# Reshaping a Nanobody Interface on the Chaperone NapD

The target is NapD from Ramlibacter, a member of the family of small chaperones that bind the signal peptide of the periplasmic nitrate reductase NapA. The binder is a nanobody, altered by one or two substitutions per round, each round starting from the best design so far, called the baseline. Every structure and every outcome described here is a model's prediction; none is an experimental result.

Target sequence, NapD: MTAPPDPPAGVFHVAGVLVQTLPGFQRSVGQRVAQVAGAFVHAESGDGKLVVTIESEDGAYILDQLTQLQHMSGVMSAVLVSEHSEPLSAADEVLSHDLAQDTP

Starting nanobody sequence: DVQLVESGGGLVQPGGSLRLSCAASGRTVSDYTMGWFRQAPGKAREFVVAILPSGIKFDAVSLEGRFTISRDNAKNTVYLQINSLRPEDTAVYYCASGTSGGYLGVILEGGYDYWGQGTLVTVSS

Folding the sequences together gives this model.
């Protein structure tokens, strides 16, 4: 067993996730997602969808949280719909605005 | 040419209600994603609500369901109903139209290619 290499210094990751919930579970799923560090519920739809971002300096954390979300009670599906990463030295000012805009 | 013209902004009391209108030309509102965004002083423009061509509506969770989008296809107009107004709702409200490539694009400025000039809503204390 080898230790994983140190993550690249100054890298910040954001994943956009579309969550489809089962009927009656949208509120409870949204509340549970909001308790996850780095996760944010931005929007909900009338047909049970949640628009979520997960951010971290650790890309493995994002993948782990996506997997856990896919198995969460009341979640029918959770699909990665975008992913973005930036060096932290370039991202401190700009990335907070870029999360509000999906770059083409 | 696509044009979106917002109207209905003004000064309101906390707890009040207001309906904004967005008259569209050059696009049929039922064929495109139509959205409302707002920009408070000193802040980035943020997503409020949207309606997809299918009729599915998306709401910003932070706004606690106080904002409702609707459309009148005969008038080619979308509306934003704002209830239980709070001082933090003071902002310029923008109507937008887009073809959004995905659901994340519904909540992002980059998912919209046409924008109105905005209408100011001021909620006084």
């Amino acid at each position: 067993m080898t230790a994983p290499p140190d993550p690249p210094a100054g890298v910040f990751h954001v994943a956009g996730v579309l969550v489809q919930t089962l009927p009656g579970f949208q509120r409870s799923v949204g509340q549970r997602v909001a308790q996850v560090a780095g996760a944010f519920v931005h929007a909900e739809s009338g047909d049970g969808k949640l628009v979520v971002t997960i951010e971290s300096e650790d890309g493995a954390y994002i993948l782990d949280q996506l997997t856990q979300l896919q198995h969460m009670s009341g979640v029918m599906s959770a699909v990665l719909v975008s992913e973005h990463s930036e060096p932290l030295s370039a991202a401190d000012e700009v990335l907070s605005h870029d999360l509000a805009q999906d770059t083409p | 040419d696509v044009q979106l013209v917002e109207s209905g902004g003004g000064l309101v009391q906390p707890g009040g209600s207001l309906r904004l209108s967005c008259a569209a030309s050059g696009r049929t509102v039922s064929d495109y994603t139509m959205g409302w965004f707002r920009q408070a002083p000193g802040k980035a423009r943020e997503f409020v609500v949207a309606i997809l061509p299918s009729g599915i509506k998306f709401d910003a969770v932070s706004l606690e369901g106080r904002f409702t989008i609707s459309r009148d296809n005969a008038k080619n107009t979308v509306y934003l109903q704002i209830n239980s107004l709070r001082p933090e709702d003071t902002a310029v409200y923008y109507c937008a139209s887009g073809t959004s490539g995905g659901y994340l694009g519904v909540i992002l400025e980059g998912g919209y290619d046409y924008w109105g000039q905005g209408t100011l809503v001021t909620v006084s204390s």

## The site and the starting contacts

The nanobody sits on a strand surface of NapD that includes V17, L18, H42 to S45, K49, V51 to T53 and V81, bordered by loop residues G46, D47, D98 and L99. Much of this surface is greasy, but E44, D47, K49 and D98 bring charge to it.

In the starting model, CDR2 and the framework residue beside it run along one target strand. The backbones of the binder's K57, D59 and V61 hydrogen-bond with the target's G46, E44 and H42. Around them, the binder's I56 rests on D47, F58 covers S45, K49 and V51, and framework F47 touches A43. CDR3 supplies the rest: Y103 lies against L18 and K49, L104 meets G16, I107 covers H42 and V51, and L108 reaches A100.

## CDR2 and CDR3 over the strands

The first round tests I107V in CDR3. I107V vs. the baseline: predicted equivalent. I107 packs against the target's H42 and V51, while V107 keeps only V51. Valine is slightly smaller but just as greasy, which probably explains why so little changes. The baseline stays as it is.

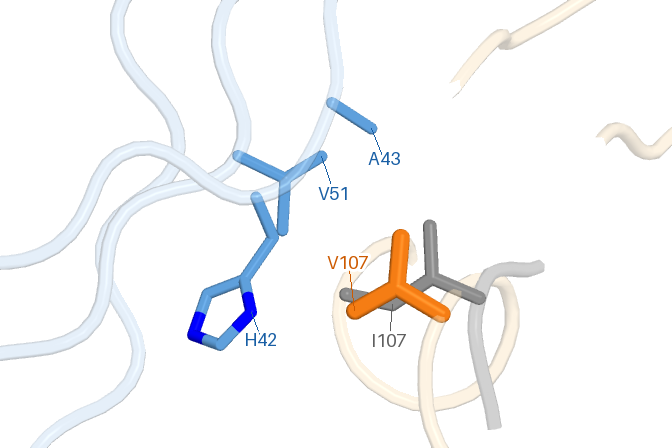
I107V in close-up, with the old side chain in gray, the new one in orange and target residues H42, A43 and V51 in blue. Here and below, any dashes link polar atoms that lie close in one sampled model; the text counts only contacts that most of the models share.

The next round moves to CDR2 with F58S. Per the model, binding after F58S moves downward from the baseline, and by a large margin. F58 spreads over the target's S45, K49 and V51; S58 has no confidently modelled position there. A small polar side chain likely cannot replace the greasy cover of an aromatic ring. F58 is retained.

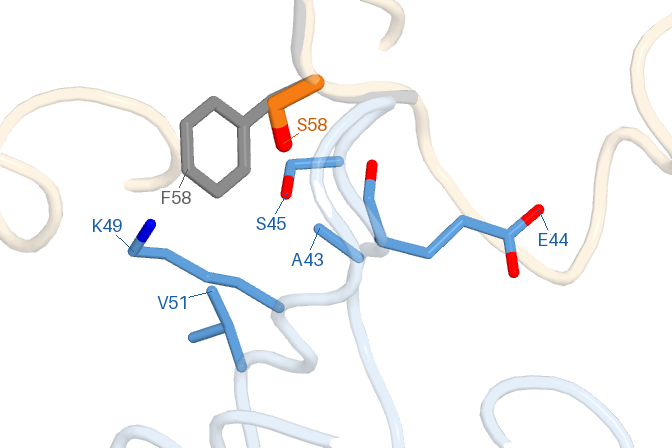
F58S in close-up, with the variant laid onto the earlier design's pose beside target residues A43, E44, S45, K49 and V51.

Let's talk about L104F, in CDR3. It is predicted to help binding to the target. L104 touches only G16, whereas F104 packs against G16, V17, V51, V52, V81 and L99. The larger aromatic side chain plausibly covers more of this greasy surface, even though F58 loses its contact with K49. L104F is carried forward into the new baseline.

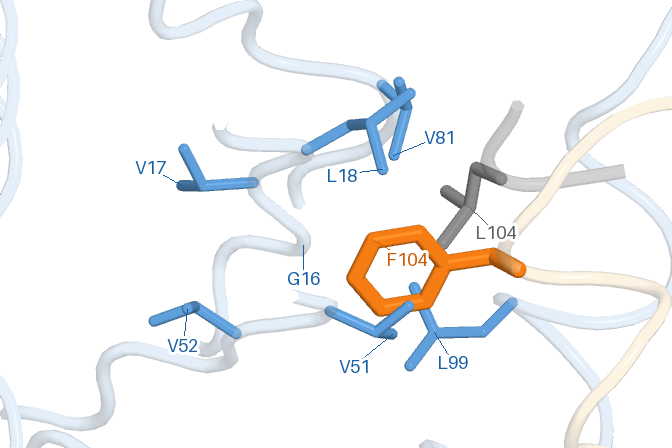
L104F in close-up, with target residues G16, V17, L18, V51, V52, V81 and L99.

## The loop edge around D47 and A100

G110S, late in CDR3, likely makes the binder neither tighter nor looser than the baseline, according to the prediction. G110 only grazes the target's A100, and S110 makes no steady contact at all. Elsewhere, the binder's Y103 gains a hydrogen bond to D47, but this brings no clear predicted benefit. Since position 110 contributes little before or after, a flat result is unsurprising. The substitution is not kept.

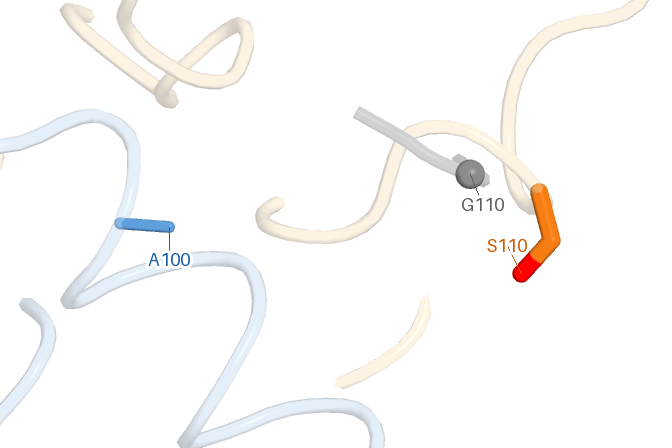
G110S in close-up, with target residue A100.

With I56K in CDR2, predicted affinity is flagged as down, by a large margin. I56 packs on D47. K56 forms a salt bridge with that same aspartate and also packs on S45 and K49, yet it brings its positive charge close to that of K49. The backbone hydrogen bond between the binder's K57 and G46 disappears as well. Repulsion from K49 and the lost backbone bond may together outweigh the new salt bridge. I56 remains in the baseline.

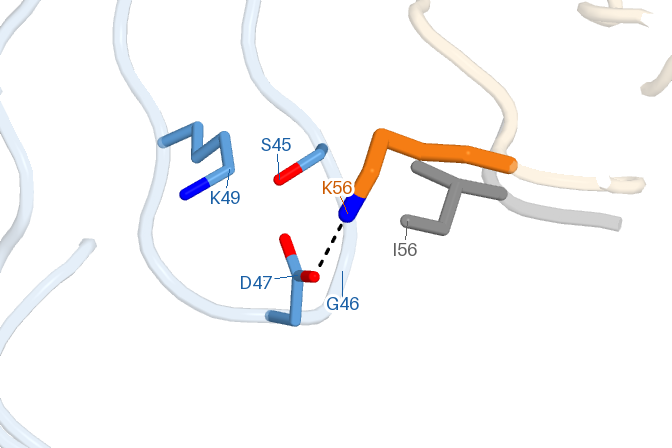
I56K in close-up, with target residues S45, G46, D47 and K49.

Once I107E is in the sequence, predicted affinity is far lower than the baseline's. I107 lies on H42 and V51, but E107 cannot be placed with confidence. A charged side chain is likely a poor match for a spot where the greasy I107V was tolerated. The baseline is unchanged.

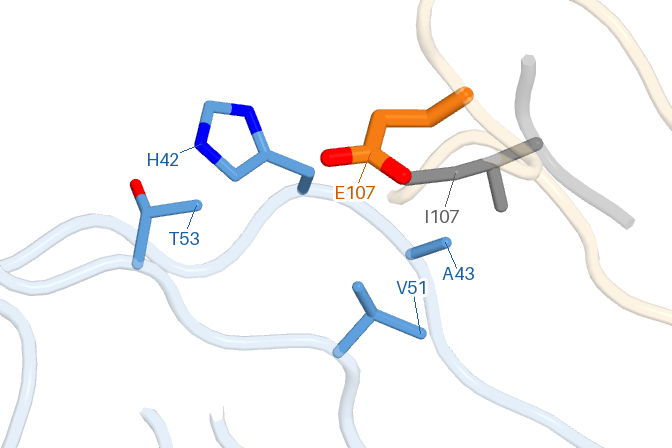
I107E in close-up, with target residues H42, A43, V51 and T53.

## The K49 side and the base of CDR3

The following round pairs F58S in CDR2 with Y103Q in CDR3. F58S plus Y103Q vs. the baseline: predicted far weaker. F58 had been packing on S45 and V51, and Y103 on L18 and K49; neither S58 nor Q103 is confidently placed. F58S alone already carried a large predicted penalty, so this round says little about glutamine at 103. Neither substitution is kept.

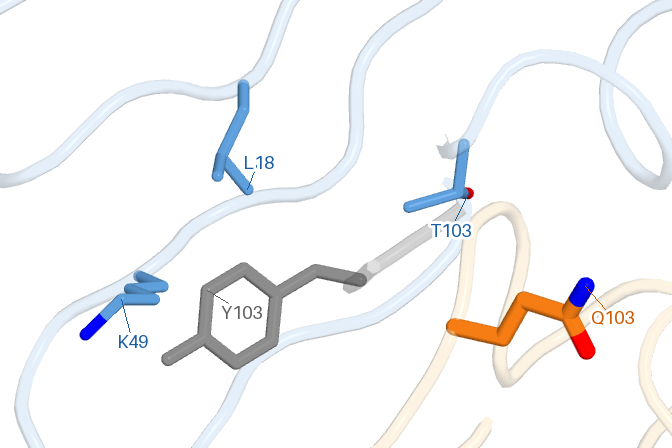
Y103Q in close-up, with the variant laid onto the earlier design's pose beside target residues L18, K49 and T103.

Another pair combines G101D with Y103L, both in CDR3. Per the model, binding after the two substitutions moves sharply downward from the baseline. Y103 leaves L18 and K49, and L103 packs on V81 instead. The binder's F104 also loses V17, and its D59 comes close to the like-charged E44. G101 had only a slight contact with the target's P104, and D101 has no steady one. Leucine's shorter reach may explain the lost contacts at 103, but the two substitutions cannot be separated here. Both are dropped.

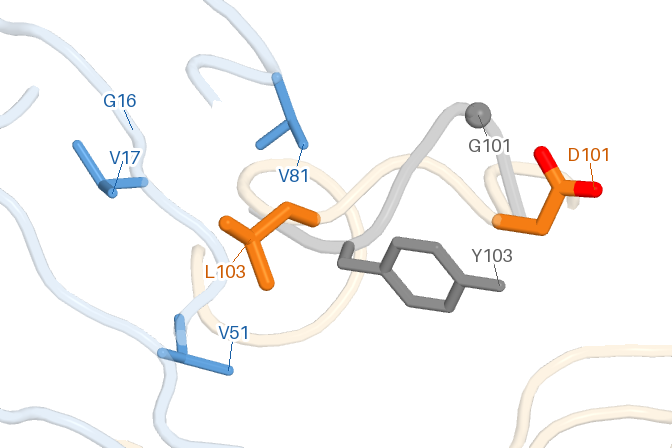
Y103L and G101D in close-up, with the old binder laid onto the new pose beside target residues G16, V17, V51 and V81.

Let's talk about G101M, a single substitution in the same stretch of CDR3. It is predicted to hurt binding to the target. G101 and M101 both make only a marginal contact with P104, so the local contacts do not account for the drop. The one other recorded change is that the binder's D59 again sits close to E44, where two negative charges may repel. G101 is retained.

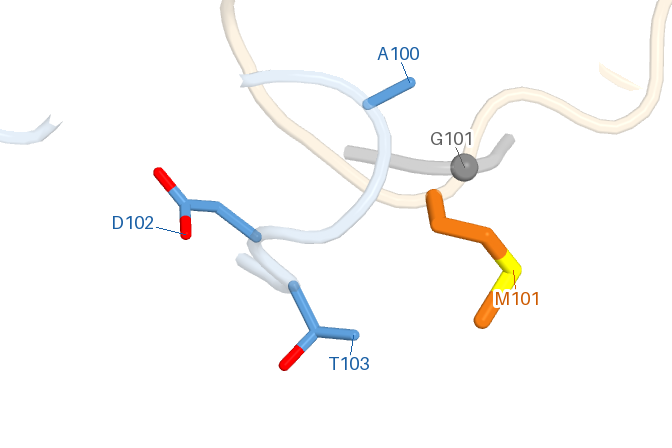
G101M in close-up, with the old binder laid onto the new pose beside target residues A100, D102 and T103.

Y103S, in CDR3, likely makes a much looser binder than the baseline, in the model's estimate. Y103 lies against L18 and K49, but S103 merely grazes V81. The whole pose shifts: F104 loses G16 and V17, and K57 loses its backbone hydrogen bond with G46. New contacts from F58 to A43 and from L108 to H42 do not make up for this. Serine is probably too small to hold the L18 and K49 patch. Y103 stays.

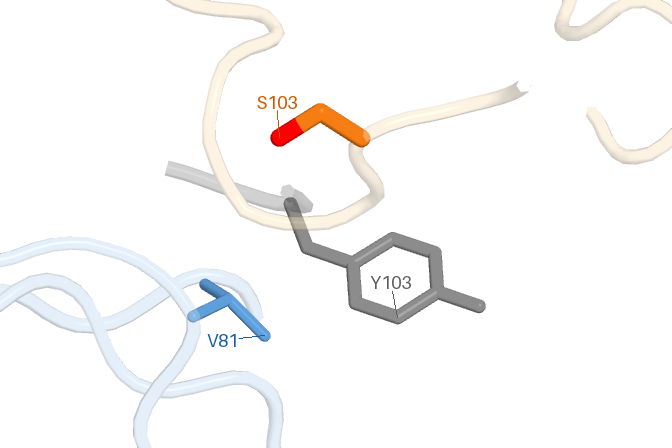
Y103S in close-up, with the old binder laid onto the new pose beside target residue V81.

With F58R in CDR2, predicted affinity is flagged as down, again by a large margin. F58 packs on S45 and V51, while R58 has no confident placement. As with F58S, the substitution removes a greasy aromatic ring, and arginine's length does not appear to compensate. F58 remains.

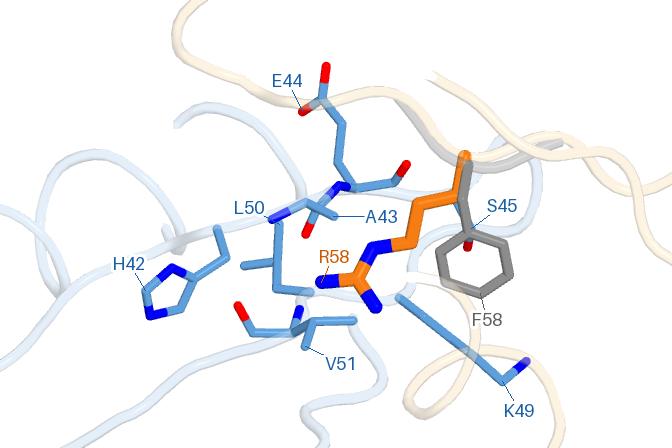
F58R in close-up, with the variant laid onto the earlier design's pose beside target residues H42, A43, E44, S45, K49, L50 and V51.

## The middle of CDR3 over V81

Once G105Y is in the sequence, predicted affinity is higher than the baseline's. G105 scarcely meets L99 and A100, whereas Y105 packs on V81. The binder's F58 regains K49, although F104 gives up V52. The likely reason is that a large aromatic side chain adds cover where glycine has no side chain to offer. G105Y joins L104F in the baseline.

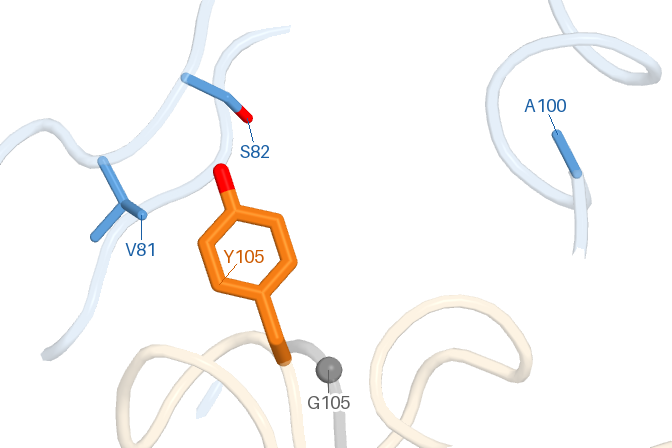
G105Y in close-up, with target residues V81, S82 and A100.

F104L then returns position 104 to its starting residue, now alongside Y105. F104L vs. the baseline: predicted far weaker. F104 packs on G16, V17, V51 and V81; L104 keeps only V51 and V81. The pose shifts, and Y105 also loses V81. The smaller, non-aromatic side chain probably leaves too much of the surface uncovered. F104 is retained.

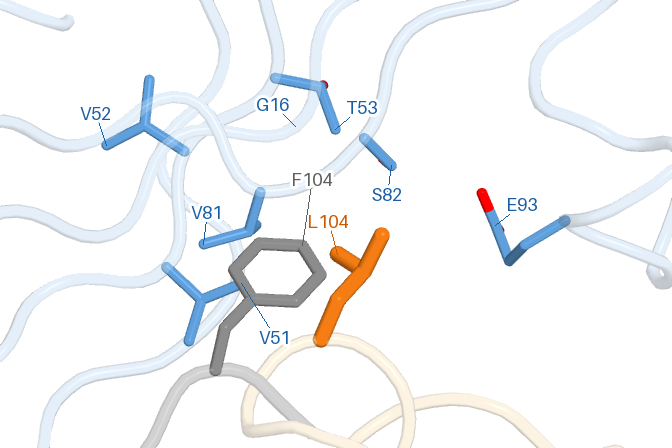
F104L in close-up, with target residues G16, V51, V52, T53, V81, S82 and E93.

P53A lies in CDR2. Per the model, binding after P53A moves neither up nor down from the baseline. Neither P53 nor A53 has a steady target contact, which fits the flat result. The baseline keeps P53.

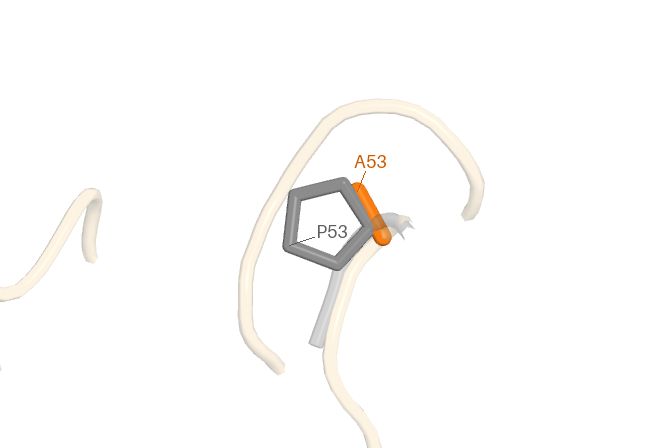
P53A in close-up, with no target residue near enough to be drawn.

## The rim around D47, K49 and D98

Let's talk about Y103E together with G110S, both in CDR3. The pair is predicted to help binding to the target. E103 keeps the packing on L18 and K49 that Y103 had, and adds a salt bridge with K49, despite sitting close to the like-charged D47. S110 just brushes D98, and L108 now packs on D98 and L99. Opposite charges at E103 and K49 offer a plausible reason. G110S alone was predicted neutral, but in an earlier baseline, so the credit cannot be firmly assigned. Both substitutions are carried forward.

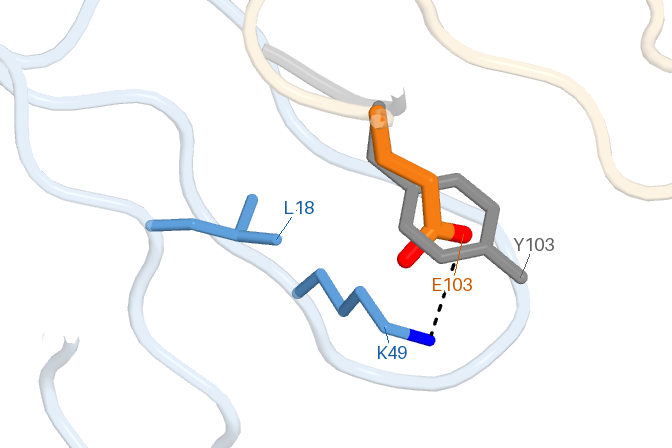
Y103E in close-up, with target residues L18 and K49.

The next pair is I56W in CDR2 and F104Y in CDR3. Together they likely make a looser binder than the baseline, by prediction. W56 keeps D47 and adds G46, but Y104 holds only G16, V51 and V81, losing V17, T53 and L99. L108 also loses D98 and L99. Tyrosine's added polar group may suit this greasy area less well, though the pairing leaves the share of each substitution open. Neither is kept.

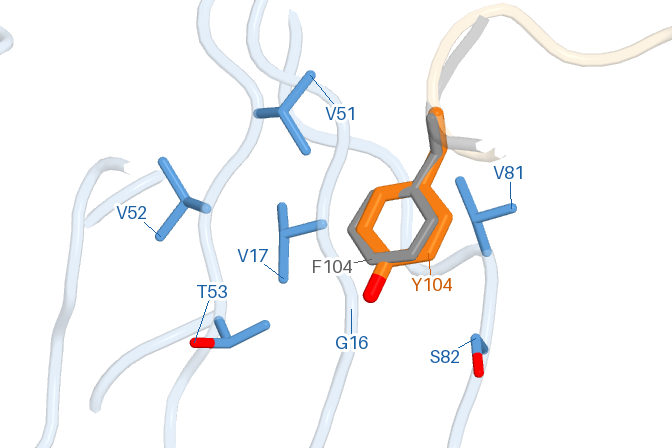
F104Y in close-up, with target residues G16, V17, V51, V52, T53, V81 and S82.

I56V in CDR2 is tested with L108V in CDR3. With both in place, predicted affinity is flagged as flat. V56 still packs on D47, while V108 only skims D98 and loses the L99 contact. Both replacements remain greasy and are only slightly smaller, which may be why the pair is tolerated. The baseline is left unchanged.

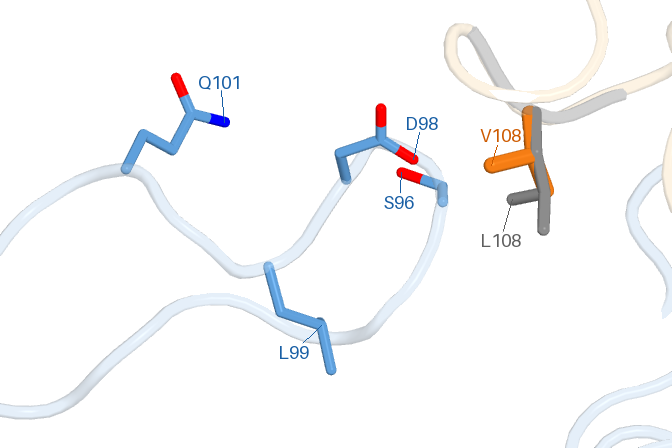
L108V in close-up, with target residues S96, D98, L99 and Q101.

## The best design

The best design overall is the baseline set by Y103E and G110S, which also carries L104F and G105Y. It is predicted to bind far better than the starting nanobody, and its interface is modelled with confidence.

Best nanobody sequence: DVQLVESGGGLVQPGGSLRLSCAASGRTVSDYTMGWFRQAPGKAREFVVAILPSGIKFDAVSLEGRFTISRDNAKNTVYLQINSLRPEDTAVYYCASGTSGGEFYVILESGYDYWGQGTLVTVSS

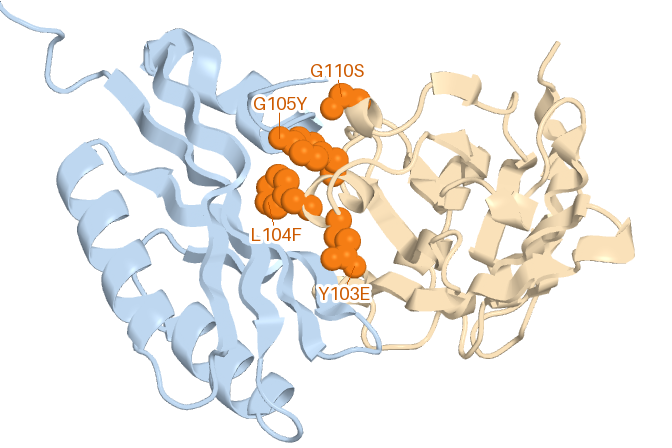
The whole complex, with the target in pale blue, the binder in pale orange and the side chains that differ from the start as orange spheres.

## What this target wants from a binder

The predictions favor a broad, greasy contact with the NapD strands, framed by a few well-placed polar ones. Position 104 is central: phenylalanine, reaching G16, V17, V51 and V81, is preferred over leucine in both directions tested, while tyrosine remains unresolved. Position 105 favors tyrosine over glycine, adding cover on V81.

Position 58 calls for phenylalanine over S45 and V51; serine and arginine are both predicted to cost a great deal. Position 107 needs a greasy side chain against V51. Isoleucine and valine serve about equally, but glutamate does not.

Position 103 should stay engaged with L18 and K49. Tyrosine does this by packing, and glutamate can add a salt bridge, though its predicted gain arrives together with G110S. Serine is too small, and the leucine and glutamine results are clouded by their partner substitutions.

At position 56, a greasy side chain on D47 works, and valine appears acceptable alongside L108V. Lysine is best avoided: attraction to D47 does not rescue it beside K49. Glycine is favored over methionine at 101, even though the contacts explain this poorly. Finally, the backbone pairing of K57, D59 and V61 with the target strand runs through the best design, and substitutions that disturb it deserve caution.